Side-chain swaps in a minibinder against a Mycobacterium avium DUF2397 family protein

The target, a DUF2397 family protein from Mycobacterium avium: MKLGDTSVAELPDDARRALTYLVVPESDEYIAIMAVLESSPSDLTPAEVTAALRDRGTDLDARVVEVRLEKLREWAVVSARSDQTHVRRVQDLLRRNFRYTATRHGRQVQRFYETVLADTTVMREIPLQSLNAVVSALEALAGADAPPDQQWARARVNEVFIAQDNLDASLVGAEDTLMGLADRFDLDDAHTAELKSLLVNYARRVAIELDRGSDRAAIALRALTPRFTERERPGEWCK

The starting minibinder, 67 residues long: MSKKEIKEEIKELGDEFLKAYKELIEILIEWYAKVTGMDYEDAKEIFKKFYESYDRFKRIFEILEKL

Here is the predicted structure of the unmutated complex.
Amino acid sequence: MKLGDTSVAELPDDARRALTYLVVPESDEYIAIMAVLESSPSDLTPAEVTAALRDRGTDLDARVVEVRLEKLREWAVVSARSDQTHVRRVQDLLRRNFRYTATRHGRQVQRFYETVLADTTVMREIPLQSLNAVVSALEALAGADAPPDQQWARARVNEVFIAQDNLDASLVGAEDTLMGLADRFDLDDAHTAELKSLLVNYARRVAIELDRGSDRAAIALRALTPRFTERERPGEWCK
Amino acid sequence: MSKKEIKEEIKELGDEFLKAYKELIEILIEWYAKVTGMDYEDAKEIFKKFYESYDRFKRIFEILEKL
Repeated sequence: MKLGDTSVAELPDDARRALTYLVVPESDEYIAIMAVLESSPSDLTPAEVTAALRDRGTDLDARVVEVRLEKLREWAVVSARSDQTHVRRVQDLLRRNFRYTATRHGRQVQRFYETVLADTTVMREIPLQSLNAVVSALEALAGADAPPDQQWARARVNEVFIAQDNLDASLVGAEDTLMGLADRFDLDDAHTAELKSLLVNYARRVAIELDRGSDRAAIALRALTPRFTERERPGEWCK
Repeated sequence: MSKKEIKEEIKELGDEFLKAYKELIEILIEWYAKVTGMDYEDAKEIFKKFYESYDRFKRIFEILEKL
């Protein structure tokens, strides 16, 4: 019997399956269930999950929730415990009594979705908030009747640095999560194609908003420094 | 969309995003230098953390492309 070799082979399989719930057709339902489990301090029955989903605006039939929880268990992102062992009872009744919790892998994948992929109000606004603060400061400078003092400018820049620190912390977390996924998962199958599509859609939205903010900032800067790159062509300024 | 097409789209999008982000950093540095009266190179040093975030975005897109 060979020692040690078997444990290494088992970890990649569980890690590879943990991404599946993000990329299947029913991913929105699985993601909602995982959000409930990840945020819960205790394990939950299917009925408790169904009620929590309804409280969050997701109306799923309890029988569907049971099926989804079993798929999540098959994908190693959820574990299940039975409250009682009445093996002669109908299987449906036994599953209704199961209590479910997110596994370590399940929590890792759900946090990756929430911090990197999801369009949540918090995650959506963190990278854009630092940009919006600077653009707003530049627009205010451009619109002022008299130039703001240096103390005002320093306050605006300090707000930008604070927002930048928050952005960098989010990027560190995202990088660590992605490296962990790349180390643990074979991401060459169809499931990884859907994950990549979600990331592309997120990155596209951020790039559009960044481009708009950059354009607005450039306009504001030109208004502040009209002589910075003044041209010699006489018609440029509407003379 | 095939795996090859997705990888190419991630690369193109990452390049566009990084270009826009770098342009914003340069606008911020220019604005700060003008408002404070500081030399551009001195102002650029103050914004060094923004270039560190640029590099981190770049690494994230590189990991996504390889996934």

The site is a largely helical surface where hydrophobic target residues such as Phe161, Leu171, Leu178 and Leu210 lie among polar and charged ones such as Gln164, Asp168, Glu175 and Arg204. The binder lays two helices along it. All structures and binding outcomes here are computed predictions, not measurements.

Each candidate is made from the best design so far, called the reference, and compared with it. Swapped residues always belong to the binder, and the partners they touch belong to the target.

Which way does binding move with glutamate 30 to lysine, serine 53 to threonine and leucine 64 to phenylalanine? In the starting design, Glu30 on the first helix grazes target Phe228. On the second, Ser53 hydrogen-bonds to Gln164 and Asp168, and Leu64 rests against Leu178 and Leu199.

Predicted binding moves upward, and this candidate becomes the reference. Lys30 has no lasting partner, Thr53 keeps both hydrogen bonds while packing against Gln164, and Phe64 adds Ala203 to the leucine's contacts. The larger side chains at 53 and 64 may fill space better, but no single swap can be credited.

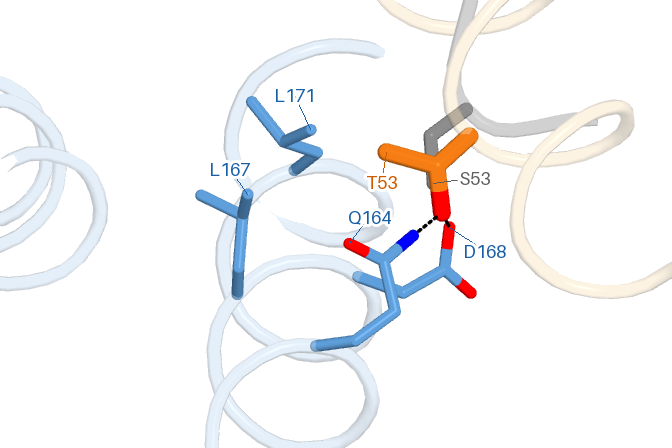
Serine 53 to threonine, with the old side chain in gray, the new one in orange, and target Gln164, Leu167, Asp168 and Leu171 in blue. Throughout, dashed lines are the polar contacts of just the one model drawn; the text follows the consensus of the predictions, so the two can differ.

What is your call on isoleucine 6 to tryptophan, isoleucine 46 to serine and phenylalanine 50 to leucine: keep, cut or indifferent? Ile6, early in the first helix, touches target Val200. On the second helix, Ile46 meets Phe161, and Phe50 covers Val160, Phe161 and Gln164.

Cut; predicted binding is far worse. The candidate cannot be placed reliably on the target, so its contacts are unknown. Crowding by tryptophan or thinner cover over target Phe161 could be responsible.

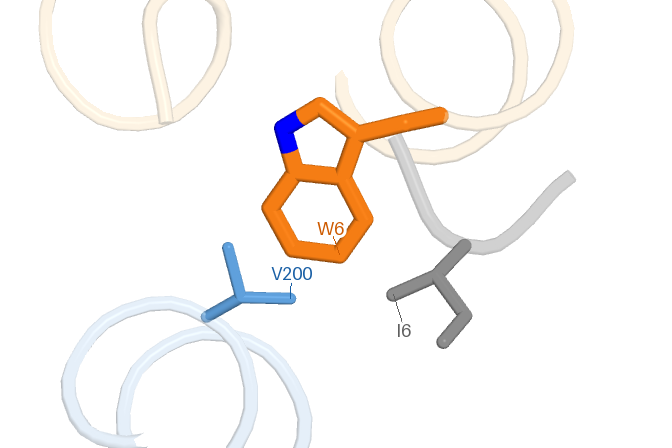
Isoleucine 6 to tryptophan near target Val200, with the candidate laid onto the earlier design's pose.

Would you classify alanine 20 to asparagine as affinity-enhancing, affinity-reducing or neutral? Ala20, midway along the first helix, only just reaches target Ser214.

It is predicted to enhance affinity, and Asn20 joins the reference. The longer side chain lies against Ser214 and hydrogen-bonds to it, while binder Leu24 and Leu28 gain contact with target Leu138. Giving the serine hydroxyl a polar partner is a likely source of the gain.

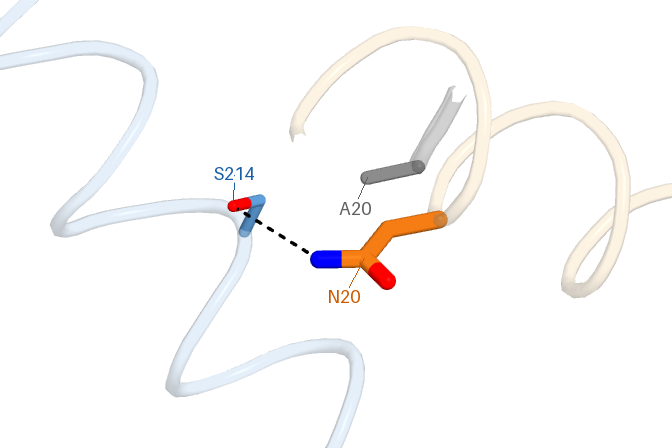
Alanine 20 to asparagine beside target Ser214.

Is the combination of glutamate 9 to phenylalanine, leucine 24 to methionine and phenylalanine 61 to valine expected to enhance or reduce affinity? On the first helix, Glu9 forms a salt bridge with target Arg204, and Leu24 touches Leu138 and Leu221. On the second, Phe61 sits against Ala207 and Leu210.

It is expected to reduce affinity sharply. Met24 keeps the leucine's partners and adds Val134, but neither Phe9 nor Val61 holds a steady contact. The lost salt bridge and aromatic packing are plausible causes, though the three effects cannot be separated.

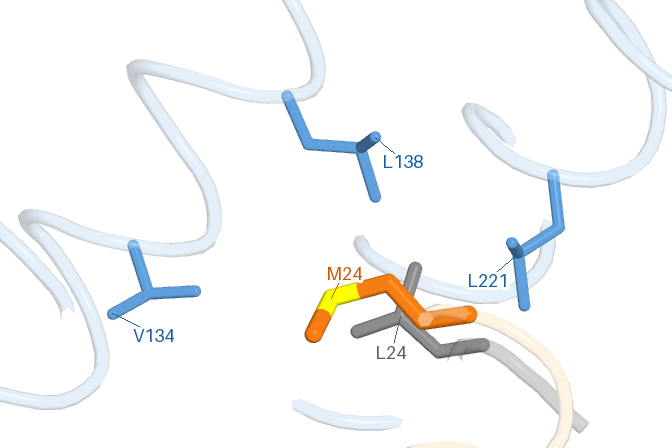
Leucine 24 to methionine among target Val134, Leu138 and Leu221.

Does isoleucine 60 to histidine strengthen binding? Ile60, on the second helix, lies against target Leu171 and Glu175.

No, modelled binding becomes much weaker. His60 keeps both partners and even reaches Leu178, while the distant binder Tyr32 loses target Arg154. These contacts hardly explain so large a drop. Perhaps a polar imidazole is costly to bury beside leucines that suit an aliphatic neighbor.

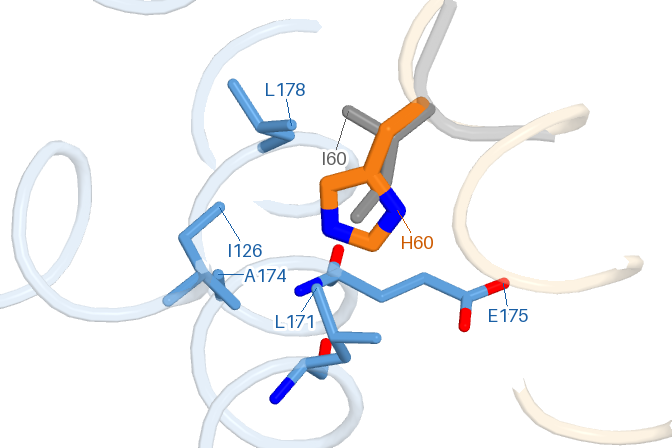
Isoleucine 60 to histidine with target Leu171, Ala174, Glu175 and Leu178.

Does a candidate with leucine 13 to phenylalanine, phenylalanine 47 to leucine and phenylalanine 61 to tyrosine outperform the reference? Leu13, on the first helix, touches target Ala207, Ile208 and Asp211. On the second, Phe47 meets Phe161, and Phe61 meets Ala207 and Leu210.

No, it is predicted to underperform. All three new residues keep the old partners, but binder Asn20 loses its hydrogen bond to target Ser214. The altered shapes may disturb the fit nearby, with no one swap identifiable as the cause.

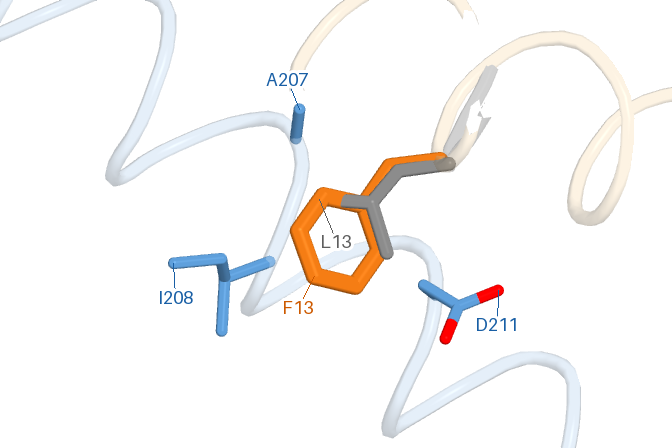
Leucine 13 to phenylalanine beside target Ala207, Ile208 and Asp211.

In which direction does binding move with leucine 13 to isoleucine, isoleucine 60 to valine and phenylalanine 64 to alanine? Leu13 contacts target Ala207, Ile208 and Asp211; Ile60 contacts Leu171 and Glu175; and Phe64 nestles among Leu178, Ala203 and Val206.

Steeply downward, by the prediction. Ile13 touches Arg204 instead, Val60 retains only Glu175, and Ala64 has no stable contact. Binder Leu67 also loses target Val200. Together the swaps probably remove too much hydrophobic packing.

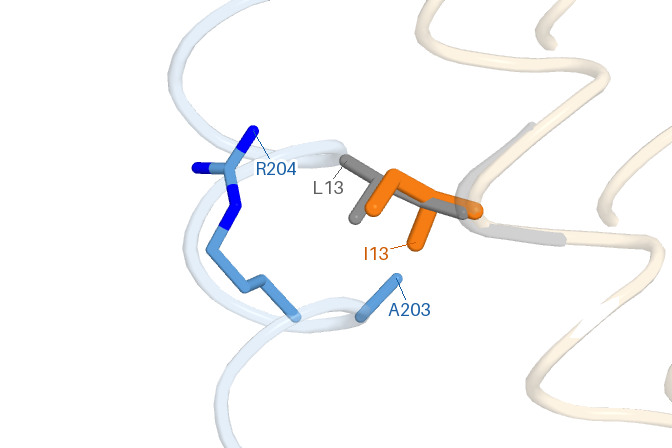
Leucine 13 to isoleucine near target Ala203 and Arg204, with the old binder laid onto the new pose.

Keep, cut or indifferent: how would you call phenylalanine 50 to glutamate? The ring of Phe50 spans target Val160, Phe161 and Gln164.

Cut; computed binding worsens. Of those partners, Glu50 keeps only Gln164, and its negative charge sits close to target Asp165. Binder Thr53 gains packing against target Asp168, but charge repulsion, perhaps together with lost hydrophobic contact, seems to outweigh it.

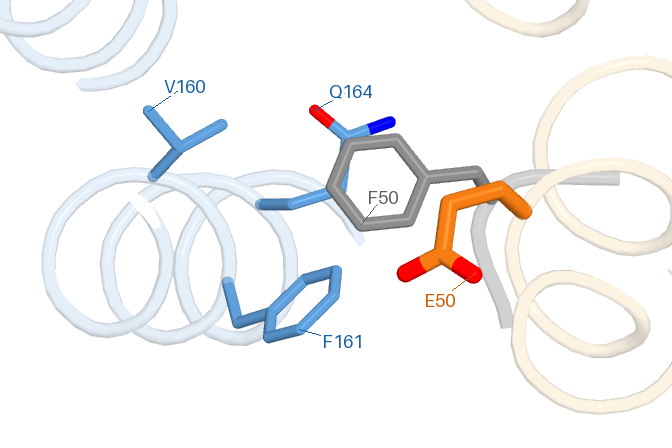
Phenylalanine 50 to glutamate with target Val160, Phe161 and Gln164.

Is glutamate 16 to isoleucine best classed as affinity-enhancing, affinity-reducing or neutral? Glu16, on the first helix, makes only glancing contact with target Asp211.

Neutral in the prediction, so the reference stands. Ile16 is just as loosely engaged with Asp211, which suggests that the original pair of acidic side chains costs little.

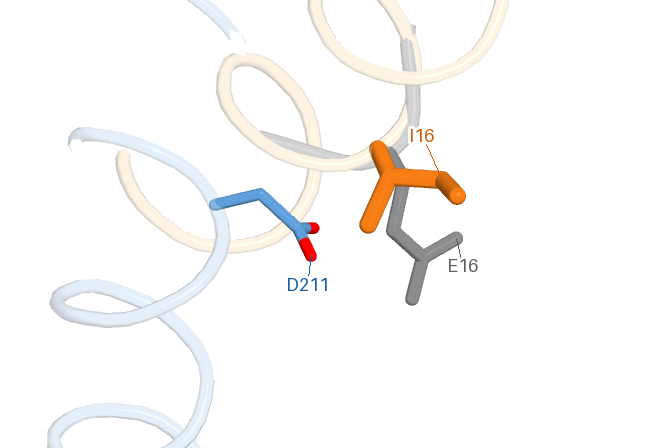
Glutamate 16 to isoleucine near target Asp211.

Should glutamate 16 to lysine be expected to raise or lower affinity? This reverses the charge of the same residue that skims target Asp211.

It is expected to do neither, and Glu16 stays. Lys16 packs against Asp211 and forms salt bridges with both Asp211 and Asp215, yet these bring no clear benefit. Such ion pairs may only repay the cost of shedding water and ordering a flexible side chain.

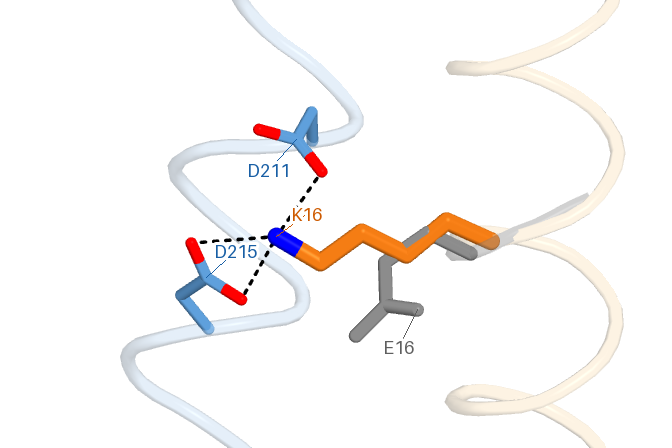
Glutamate 16 to lysine with target Asp211 and Asp215.

Does isoleucine 27 to glutamate make the binder hold more tightly? Ile27, on the first helix, leans on target Leu221 and Phe228.

No, predicted binding stays about the same, and the swap is not kept. Glu27 retains Leu221 but loses Phe228. Elsewhere, binder Leu24 and Arg59 gain packing against target Ala217 and Glu175, respectively, while binder Lys3 nears the like-charged target Lys196. Position 27 may be exposed enough for a carboxylate to remain in water.

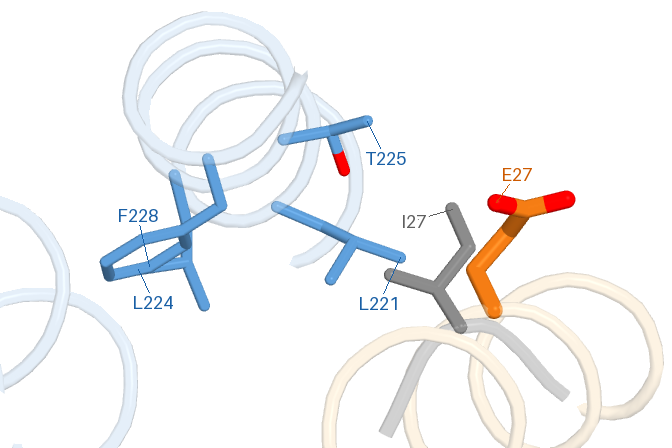
Isoleucine 27 to glutamate with target Leu221, Leu224, Thr225 and Phe228.

Do valine 35 to phenylalanine, threonine 36 to asparagine and phenylalanine 50 to glutamine together outperform the reference? At the end of the first helix, Val35 touches target Ala153, and Thr36 meets Gln150 through packing and a backbone hydrogen bond. Phe50 covers Val160, Phe161 and Gln164.

No, the two designs are predicted to perform alike, and the reference is unchanged. Phe35 touches Ala153 and Phe228 and takes over the backbone bond to Gln150, Asn36 brushes Arg154, and Gln50 keeps Phe161 and Gln164. Binder Leu28 and Trp31 change some partners. Neutral glutamine may suit position 50 better than glutamate does, or the accompanying swaps may hide a loss.

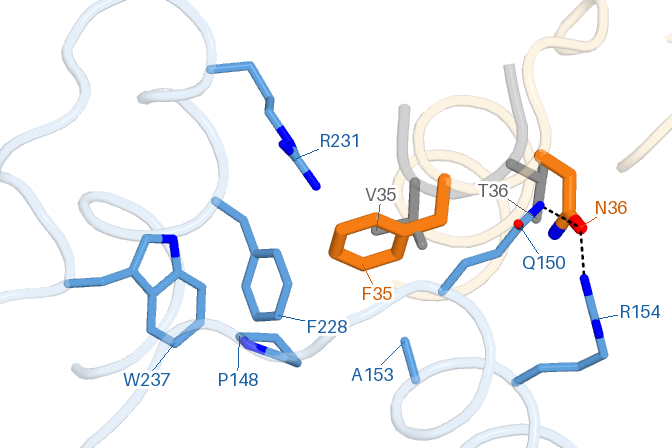
Valine 35 to phenylalanine and threonine 36 to asparagine near target Gln150, Ala153, Arg154 and Phe228.

Where does binding go with valine 35 to alanine? The valine's packing partner is target Ala153.

Nowhere; modelled binding stays roughly flat, and Val35 remains. Ala35 only grazes Gln150 and Ala153, while binder Arg59 gains packing against target Glu175. The valine's small contact apparently contributes little.

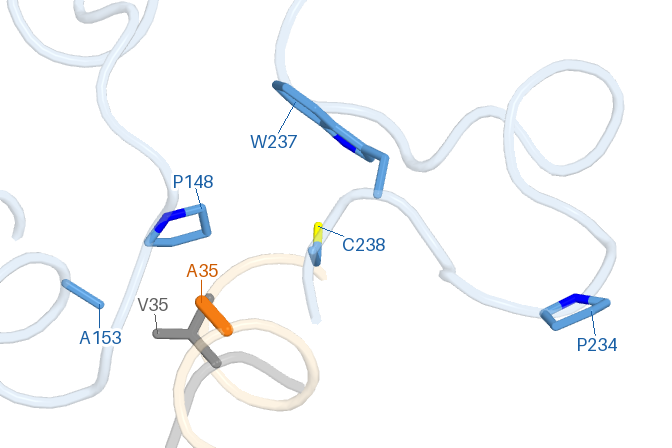
Valine 35 to alanine near target Pro148, Ala153 and Trp237.

What is the call on leucine 67 to glutamate: keep, cut or indifferent? Leu67, the terminal residue just beyond the second helix, rests on target Leu199 and Val200.

Cut; binding is predicted to worsen. Glu67 finds no steady partner, and binder Ile6 and Leu13 lose contact with target Arg204 and Asp211, respectively. The hydrogen bond from binder Asn20 to target Ser214 also goes. A carboxylate probably suits this hydrophobic patch poorly, and releasing the tail may loosen the first helix too.

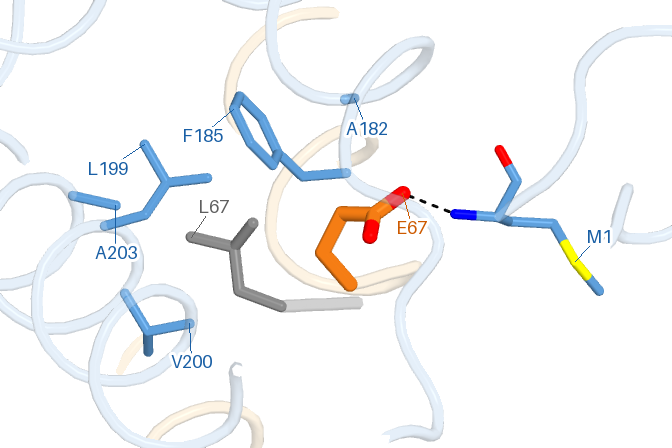
Leucine 67 to glutamate with target Phe185, Leu199, Val200 and Ala203.

How would you classify leucine 24 to alanine: affinity-enhancing, affinity-reducing or neutral? Leu24 reaches from the first helix to target Leu138 and Leu221.

Affinity-enhancing, by the prediction, and Ala24 enters the reference. It scarcely touches Ala217 and Leu221, but its neighbors gain contacts: binder Asn20 with target Ala218, and binder Glu23 and Ile27 with target Arg222. A smaller side chain may let the helix settle closer. That reading is compatible with the poor showing of the methionine candidate, although it carries other swaps too.

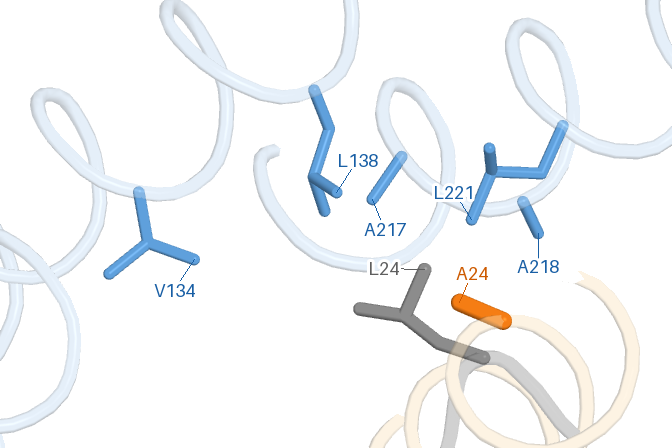
Leucine 24 to alanine among target Leu138, Ala217, Ala218 and Leu221.

Are isoleucine 46 to valine, phenylalanine 50 to asparagine and isoleucine 60 to alanine together expected to enhance or reduce affinity? Along the second helix, Ile46 touches target Phe161; Phe50 covers Val160, Phe161 and Gln164; and Ile60 meets Leu171, Glu175 and Leu178.

They are expected to reduce it greatly, and none is kept. All three new residues lack steady contacts, and the binder shifts. Its Phe17 and Tyr21 gain target Leu131, but its Asn20 loses target Ala218 and its Glu23 loses a salt bridge with target Arg222. Shrinking three hydrophobic side chains at once probably unseats the second helix.

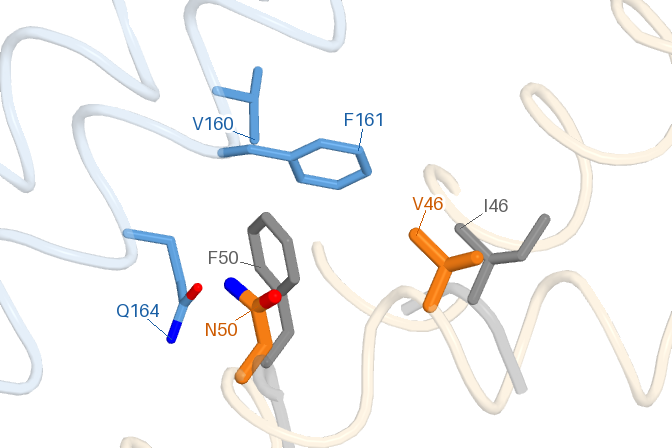
Phenylalanine 50 to asparagine and isoleucine 46 to valine with target Val160, Phe161 and Gln164.

The best design overall carries Asn20, Ala24, Lys30, Thr53 and Phe64. It is predicted to bind far better than the starting design, and its interface is modelled with confidence.

Its sequence is: MSKKEIKEEIKELGDEFLKNYKEAIEILIKWYAKVTGMDYEDAKEIFKKFYETYDRFKRIFEIFEKL

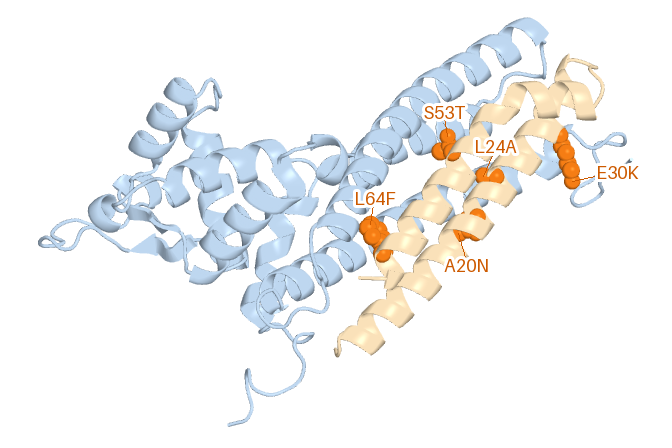
The whole final complex, with the target in pale blue, the binder in pale orange and the side chains that differ from the start as orange spheres.

For this target, the predictions favor a long hydrophobic stripe on the binder's second helix and tail. Binder Ile46, Phe47 and Phe50 gather around target Phe161, and aliphatic Ile60 meets target Leu171 and Leu178. Aromatic Phe61 and Phe64 cover the target surface around Ala203, Val206, Ala207 and Leu210, and Leu67 rests on target Leu199 and Val200. Single swaps support the roles of positions 50, 60 and 67, while the evidence for the others comes from combinations.

On the first helix, the predictions favor a hydrogen-bonding side chain at 20, facing target Ser214, and a small one at 24. Binder Leu13 and Trp31 add hydrophobic packing, and polar links join binder Glu9 to target Arg204 and binder Thr53 to target Gln164 and Asp168, though none of these is tested alone. Positions 16, 27 and 35 tolerate the swaps tried without benefiting from them. The changes to avoid are a negative charge at 50 or 67, histidine at 60, and trimming several of the second helix's hydrophobic side chains together.